The binder, an antibody Fv, covers a mostly helical surface of isochorismatase from Pseudoalteromonas, where exposed hydrophobic side chains lie among serines and charged residues. Every structure and outcome described here is computed, and no binding has been measured.

Target sequence: MSKLNETEIKKQLSDLMPFHQGEIHDSDNLIALGLDSMSILKLLNQWRSRGADVSFSALVEEPTLAAWKNKLLS

Starting binder: VH: EVQLVQSGAEVKKPGASVKVSCEASGYTLTNYLINWVRQATGQGPEWMGWMLPIIDLTGYAQKFQGRVTLTGDTSISTAYMELSSLRSEDTAVYYCARYRITIYAGAVTAFDLWGRGTLVTVSS VL: DIVMTQSPSILSASVGDRVTITCRASQTIKRYLAWYQQKPAEAPKLLIYKASNLHSGVPSRFSGSGSGTEFTLTISSLQPDDFGIYYCQQNYDLKFNFGQGTKVEIK

This is the structural model for those sequences.
């Protein structure tokens, strides 16, 4: 019902990367920060249940917060 | 030998349900989606959904949403597909096939291992 | 859903011919396309993954190319063992849609 937003995306990512401290920045490589394939798949399922239609492969190929926000919020 | 072993053929009446099993042998289920694909005679394959048993996660094809239930049991390396409210149009061979879920380039990103298929016949 | 459209539906060719099968996606799938061969009464068998990578054990006469929305499977010199039905499959978004198939018949 409510539209996905940047604050929510950052919270979801933060919850899945418990060893990363600090804010997640637009240029950060989320895979390099420790996000694994299982976590990405969980997020994808959650986002799809909210009507966000993004590709698993697209997320993996451009694994930055900026790129993901563009795919999810545009 | 690396293989997916499926349960035997089933004959069902319209309105019933069927549950097909797929046991992984010779490899571990970790990081593999188990996909279910059906194929009616003379038709192309039709993807139904995937199951990732290690974290109990599923993704369903829209056509089958609400009628198919995919489950898994990692303790016996087995995935299950249950299709409810069967109709004659559900008569098909049902396959399981694995797909490696990965973030690494160079991995085989396709169904590289298939079960032999399970014929499900729905007739009155 | 991403619709995968193959052409031709049926292809008749002689042993030794170069055969090309095409597959179109309704939207970009980048290079996330697989090709399968299916013989009667058997499960499909993987030939090509990620558009152009030959799967282990597949003869080198098979090759794949393309990206985006247009893809081809080529058999450089058709052999009698190559008759059967060929399917493309997109695996870009984990929704694994198949094409409707191309039957390859030997003249």
């Amino acid at each position: 019902m409510s539209k996905l937003n940047e604050t929510e995306i950052k919270k979801q990512l933060s919850d899945l990367m418990p060893f990363h401290q600090g804010e997640i920045h637009d240029s950060d490589n989320l895979i390099a920060l420790g996000l694994d394939s299982m976590s990405i798949l969980k997020l994808l399922n959650q986002w799809r249940s909210r009507g966000a239609d993004v590709s698993f492969s697209a997320l993996v190929e451009e694994p930055t917060l900026a790129a993901w926000k563009n795919k999810l919020l545009s | 030998e690396v293989q997916l072993v499926q349960s035997g053929a089933e004959v069902k009446k319209p309105g019933a349900s069927v549950k097909v099993s797929c046991e992984a042998s010779g490899y571990t289920l970790t990081n593999y989606l188990i996909n279910w694909v059906r194929q009616a005679t003379g038709q192309g394959p039709e993807w139904m959904g995937w199951m990732l048993p290690i974290i109990d996660l599923t993704g369903y094809a829209q056509k089958f949403q609400g009628r198919v239930t995919l489950t898994g049991d990692t303790s016996i390396s087995t995935a299950y597909m249950e299709l409810s409210s069967l109709r004659s149009e559900d008569t098909a061979v049902y396959y399981c096939a694995r797909y490696r879920i990965t973030i690494y380039a160079g991995a085989v990103t396709a169904f590289d291992l298939w079960g032999r298929g399970t014929l499900v016949t729905v007739s009155s | 859903d991403i619709v995968m459209t193959q052409s031709p539906s049926i292809l008749s060719a002689s042993v030794g011919d170069r055969v090309t099968i095409t597959c179109r996606a309704s939207q970009t799938i980048k290079r996330y396309l697989a090709w399968y061969q299916q013989k009667p009464a058997e499960a499909p068998k993987l030939l090509i993954y990620k558009a152009s990578n030959l799967h282990s054990g597949v003869p080198s006469r098979f090759s794949g190319s393309g990206s985006g929305t247009e893809f081809t499977l080529t058999i450089s010199s058709l052999q009698p063992d190559d008759f059967g039905i060929y399917y493309c499959q997109q695996n870009y978004d984990l929704k694994f849609n198949f094409g409707q198939g191309t039957k390859v018949e030997i003249k």

Numbering is sequential along each chain. Binder residues are marked heavy or light, and unmarked residues belong to the target. The heavy chain covers M38, L41, K42 and N45, with CDR-H3 reaching I31, S37, F56 and V60. The light chain meets R48 and the stretch from D53 to E61. Each mutant is compared with the baseline, the best design so far, which begins as the starting binder.

## Mutant 1

Grafting heavy T102S onto the baseline is predicted to loosen its grip on the target. Heavy T102, in CDR-H3, grazes S37 and F56, whereas serine, a methyl group smaller, grazes only F56. Light Y92 also loses its backbone hydrogen bond to S55, so the cost may lie partly away from the edit, which is dropped.

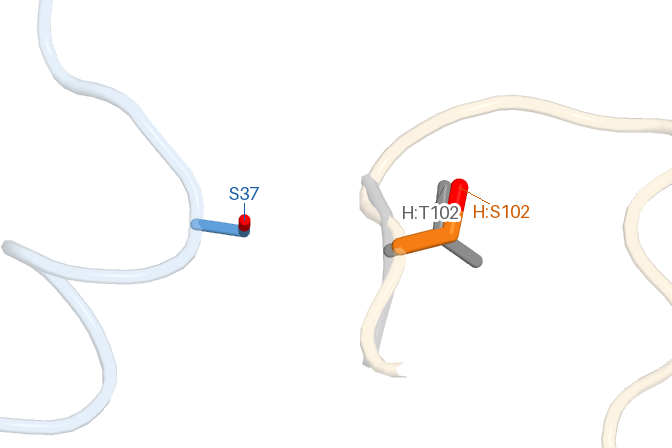
Heavy T102S is shown near S37, with the old side chain in gray, the new one in orange and target residues in blue. Dashes in these pictures mark polar contacts in a single prediction; some don't hold up in repeat predictions, and the text doesn't count them.

## Mutant 2

The modelled interaction between the target and the heavy T102L + light Y32H mutant suffers greatly. No reliable bound structure emerges. Light Y32, in CDR-L1, normally rests against S57 and E61 and hydrogen-bonds to E61. Histidine may fall short there, or leucine may crowd CDR-H3. Neither edit is kept.

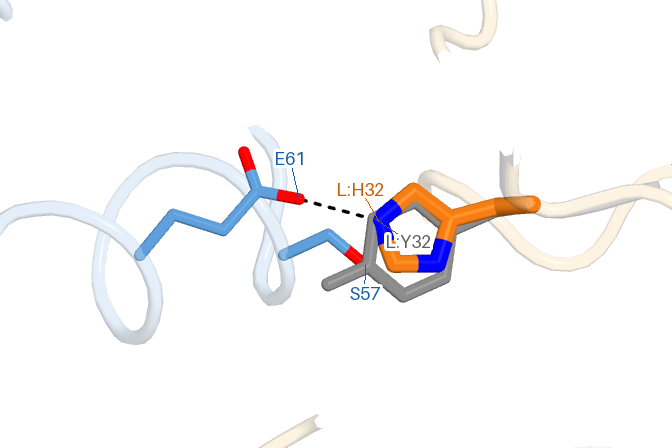
Light Y32H is shown with S57 and E61.

## Mutant 3

Heavy T58Y + light D93H has lower predicted affinity than the baseline. The backbone hydrogen bonds from heavy T58 to N45 and from light D93 to R48 both disappear, although light H93 still lies against S55. Light K95 moves away from the like-charged R48, but any relief seems insufficient. The baseline stands.

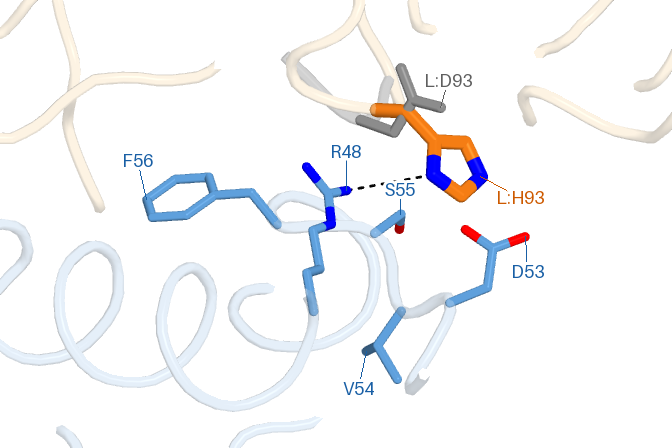
Light D93H is shown with R48, D53, V54, S55 and F56.

## Mutant 4

Heavy L57F is likely a major setback. Heavy L57, in CDR-H2, nestles against L41, K42 and N45, and with phenylalanine the complex cannot be modelled with confidence. Both side chains are hydrophobic, which suggests that shape matters here: a rigid ring may not fit where a branched chain does. Leucine stays.

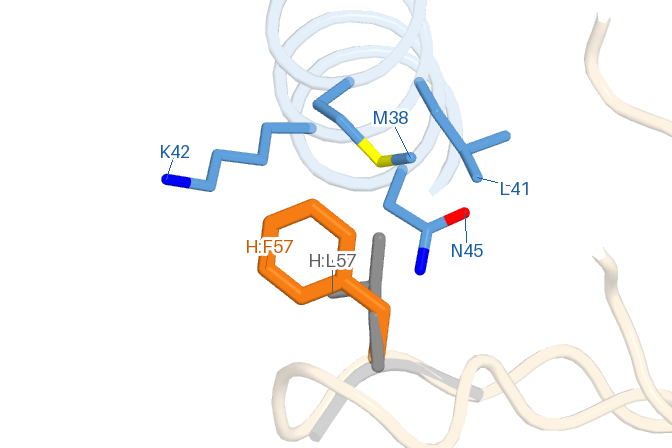
Heavy L57F, laid onto the baseline's pose, is shown with M38, L41, K42 and N45.

## Mutant 5

Heavy L52Q seems to enhance predicted affinity. Leucine at this CDR-H2 position touches M38, while the longer glutamine also reaches L41. Heavy N31 gains a hydrogen bond to S37, although the heavy T58 bond to N45 and the backbone-to-backbone bond between light Y92 and S57 are lost. Glutamine may suit a spot where its methylenes can pack while its amide stays solvated. This mutant becomes the baseline.

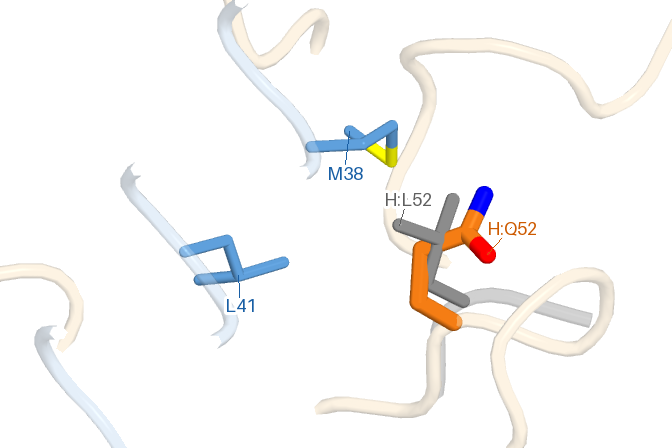
Heavy L52Q is shown with M38 and L41.

## Mutant 6

If the binder undergoes heavy Q52Y + light L94Y, its complex with the target is expected to form far less readily. No dependable pose is found. Heavy Q52 lies against M38 and L41, and light L94 against F56, so either new ring could overfill an occupied space. Both edits are discarded.

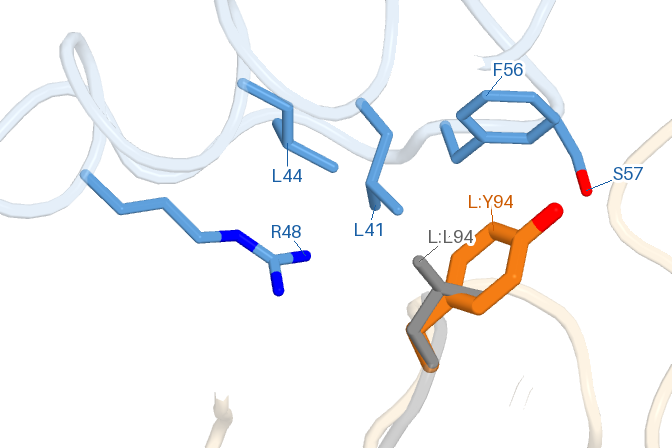
Light L94Y, laid onto the baseline's pose, is shown with L41, L44, R48, F56 and S57.

## Mutant 7

Adding heavy T102S + light Y92W to the baseline improves its predicted grip. In CDR-L3, tryptophan keeps the tyrosine's contacts with S55 and S57, adds a side-chain hydrogen bond to S55, and restores packing on A58 and the backbone-to-backbone bond with S57. An indole offers both a broad face and an NH donor, plausibly a good match for these small residues.

Heavy S102 brushes S37, F56 and V60 just as threonine does. Since that edit fares worse alone in the starting binder, tryptophan is the likelier contributor, though it is never tested alone. Both edits enter the baseline.

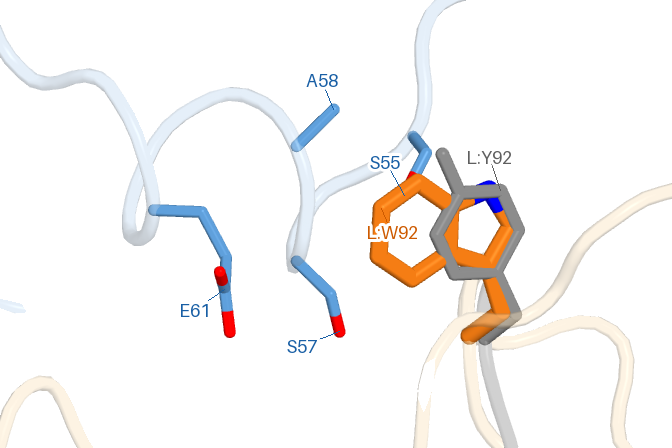
Light Y92W is shown with S55, S57, A58 and E61.

## Mutant 8

The computed interaction with the target suffers in the light Y32R + light N91L mutant. Light R32 forms a salt bridge with E61 and a hydrogen bond to S57, but gives up the tyrosine's packing on E61, which light W92 now touches. Light L91 adds a backbone hydrogen bond to S57, which asparagine only skims. These gains do not explain the result, though the cost of desolvating polar groups may offset them. The baseline stands.

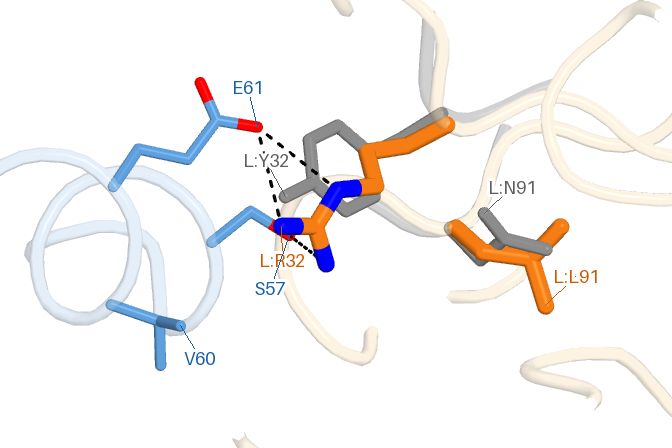
Light Y32R + light N91L is shown with S57, V60 and E61.

## Mutant 9

Predicted affinity is far lower for heavy N31G + heavy W50R + heavy I101L + light W92R. No credible pose remains. The edits replace the hydrogen-bond partner of S37, the ring over L41, the isoleucine against M38 and F56, and the indole along S55, S57 and A58. Arginines may be poor substitutes for these aromatic surfaces, but no single edit can be blamed. All are dropped.

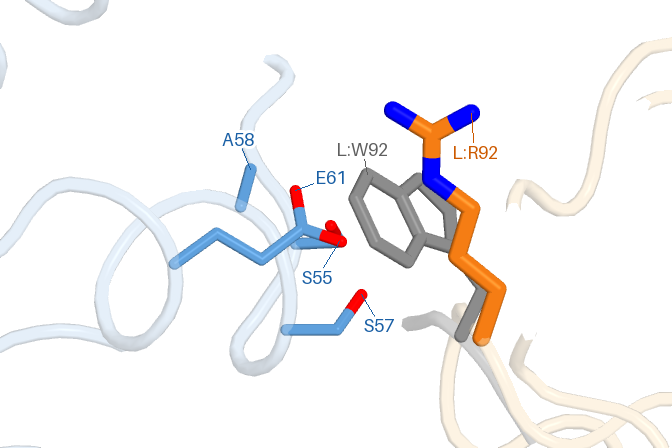
Light W92R is shown with S55, S57, A58 and E61.

## Mutant 10

Heavy N31L + heavy Q52M + heavy I55V + light K30Y is likely a large step backward. The binder cannot be placed reliably. Leucine lacks the amide that heavy N31 offers S37, and tyrosine cannot keep the light K30 salt bridge with E61. The other edits alter packing on M38, L41 and K42. The lost polar partners are plausible causes, and nothing is carried forward.

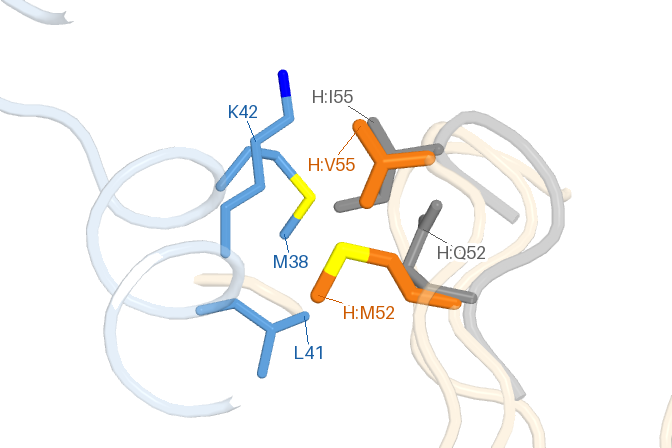
Heavy Q52M + heavy I55V, laid onto the baseline's pose, is shown with M38, L41 and K42.

## Mutant 11

Heavy I55L + light Y32N seems to leave predicted affinity intact. Heavy L55 keeps the contact with K42 and adds M38, which heavy I54 now also touches. Light N32 hydrogen-bonds to S57 and E61 but loses the ring's packing. Heavy L57 slips off L41, and heavy I101 off F56. Gains and losses appear to cancel, and the baseline is retained.

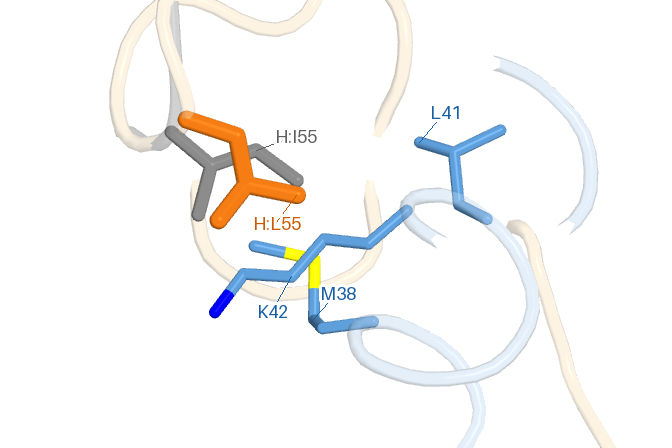
Heavy I55L is shown with M38, L41 and K42.

## Mutant 12

With heavy I54V, the complex is expected to form about as readily as before. Neither side chain at this CDR-H2 position makes lasting contact with the target, so removing a methyl group probably matters little. The edit is set aside.

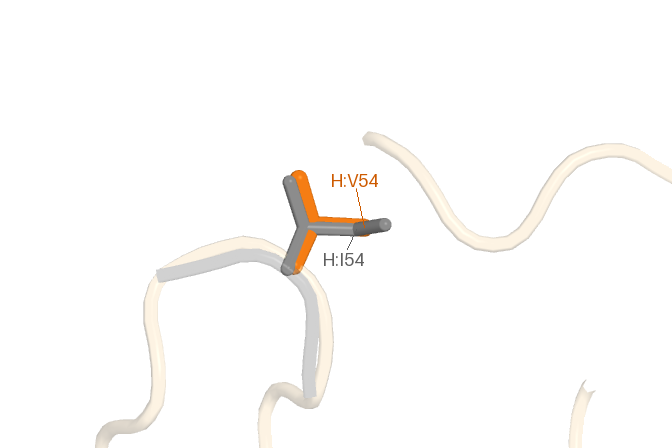
Heavy I54V is shown with no target residue close enough to be drawn.

## Mutant 13

Grafting heavy I55V onto the baseline leaves its predicted grip essentially unchanged. Valine rests against K42 as isoleucine does, suggesting that the shorter branched chain suffices. This edit alone is therefore unlikely to explain mutant 10. The baseline keeps isoleucine.

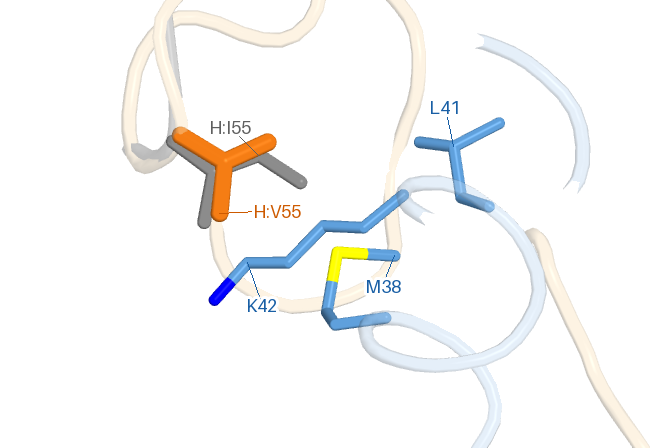
Heavy I55V is shown with M38, L41 and K42.

## Mutant 14

The predicted interaction suffers severely with heavy L57E + heavy S102F + light R31P + light L94R. No trustworthy complex is obtained. Charges replace the leucines that cover L41 and F56, a large ring replaces the serine near S37, and proline may distort CDR-L1 where arginine only grazes E61. Any of these could be responsible, and all are discarded.

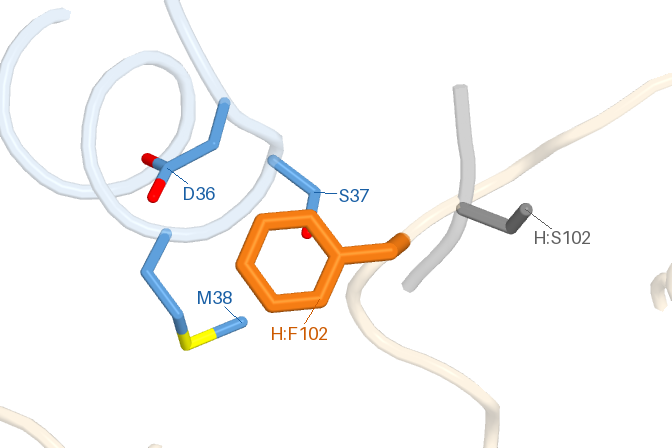
Heavy S102F, laid onto the baseline's pose, is shown with D36, S37 and M38.

## Mutant 15

Heavy L33I + heavy I54V + heavy I101V + heavy A105P has higher predicted affinity than the baseline. Heavy V101 keeps the packing on M38 and F56 and gains a backbone hydrogen bond to S37, perhaps because a smaller side chain lets CDR-H3 approach more closely. Heavy I33 skims L41 as leucine does, while heavy positions 54 and 105 remain without lasting contacts. Proline might stiffen the loop, but the credit cannot be assigned to one edit. All four enter the baseline.

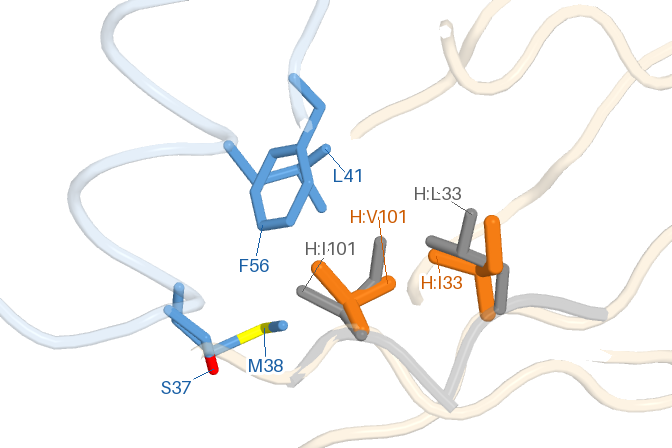
Heavy I101V + heavy L33I is shown with S37, M38, L41 and F56.

## Mutant 16

Heavy Q52E + heavy V101T + heavy S102M + heavy I103F is likely a severe setback. The bound pose becomes uncertain. The edits bring a charge beside M38, a hydroxyl against M38 and F56, and more bulk at heavy positions 102 and 103, where heavy I103 already meets I31, S37 and V60. Buried polarity or crowding could be the cause. None is kept.

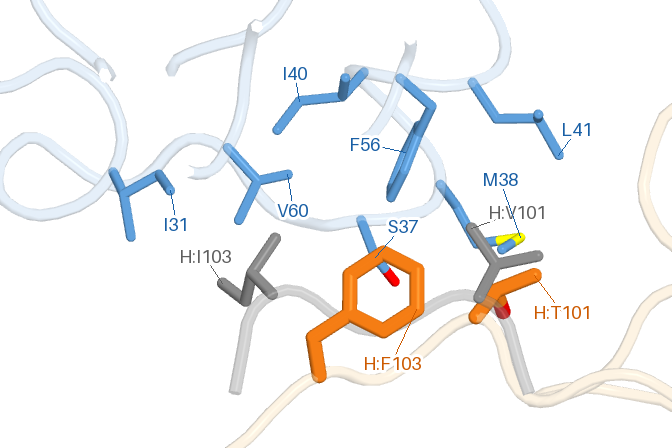
Heavy I103F + heavy V101T, laid onto the baseline's pose, is shown with I31, S37, M38, I40, L41, F56 and V60.

## What the target favors

The best design is mutant 15, which carries heavy L33I + L52Q + I54V + I101V + T102S + A105P and light Y92W. It is predicted to bind far better than the starting binder, and its interface is modelled with confidence.

Final binder: VH: EVQLVQSGAEVKKPGASVKVSCEASGYTLTNYIINWVRQATGQGPEWMGWMQPVIDLTGYAQKFQGRVTLTGDTSISTAYMELSSLRSEDTAVYYCARYRVSIYPGAVTAFDLWGRGTLVTVSS VL: DIVMTQSPSILSASVGDRVTITCRASQTIKRYLAWYQQKPAEAPKLLIYKASNLHSGVPSRFSGSGSGTEFTLTISSLQPDDFGIYYCQQNWDLKFNFGQGTKVEIK

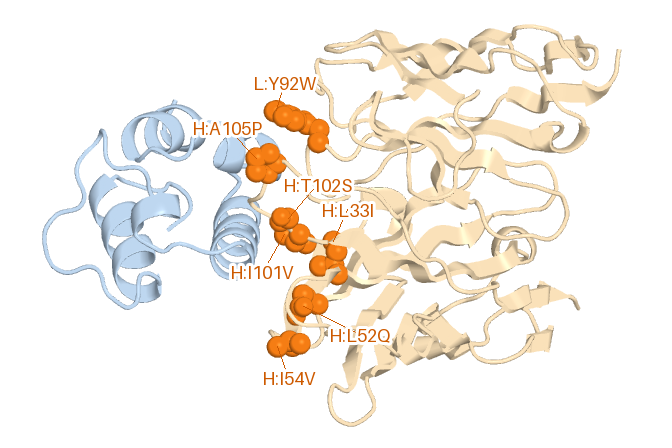
The whole final complex is shown with the target in pale blue, the binder in pale orange and side chains that differ from the start as orange spheres.

The predictions favor compact, branched side chains over the hydrophobic patch: heavy L57 against L41, heavy V101 against M38 and F56, heavy I103 against I31 and V60, and light L94 against F56. Heavy W50 also covers L41, and glutamine is preferred to leucine at heavy position 52, beside M38. Heavy positions 54 and 55 tolerate valine.

Around this patch, the favored design places tryptophan at light position 92, along S55, S57 and A58. Light K30 and light Y32 engage E61, light K95 pairs with D53, and heavy N31 hydrogen-bonds to S37. Backbone hydrogen bonds join heavy V101 to S37, heavy T58 to N45 and light D93 to R48.

The clearest edit to avoid is phenylalanine at heavy position 57. With less certainty, because the edits come in combinations, the predictions also disfavor bulky residues at heavy positions 102 and 103, new rings or charges against the hydrophobic patch, and removal of the polar partners of S37 and E61.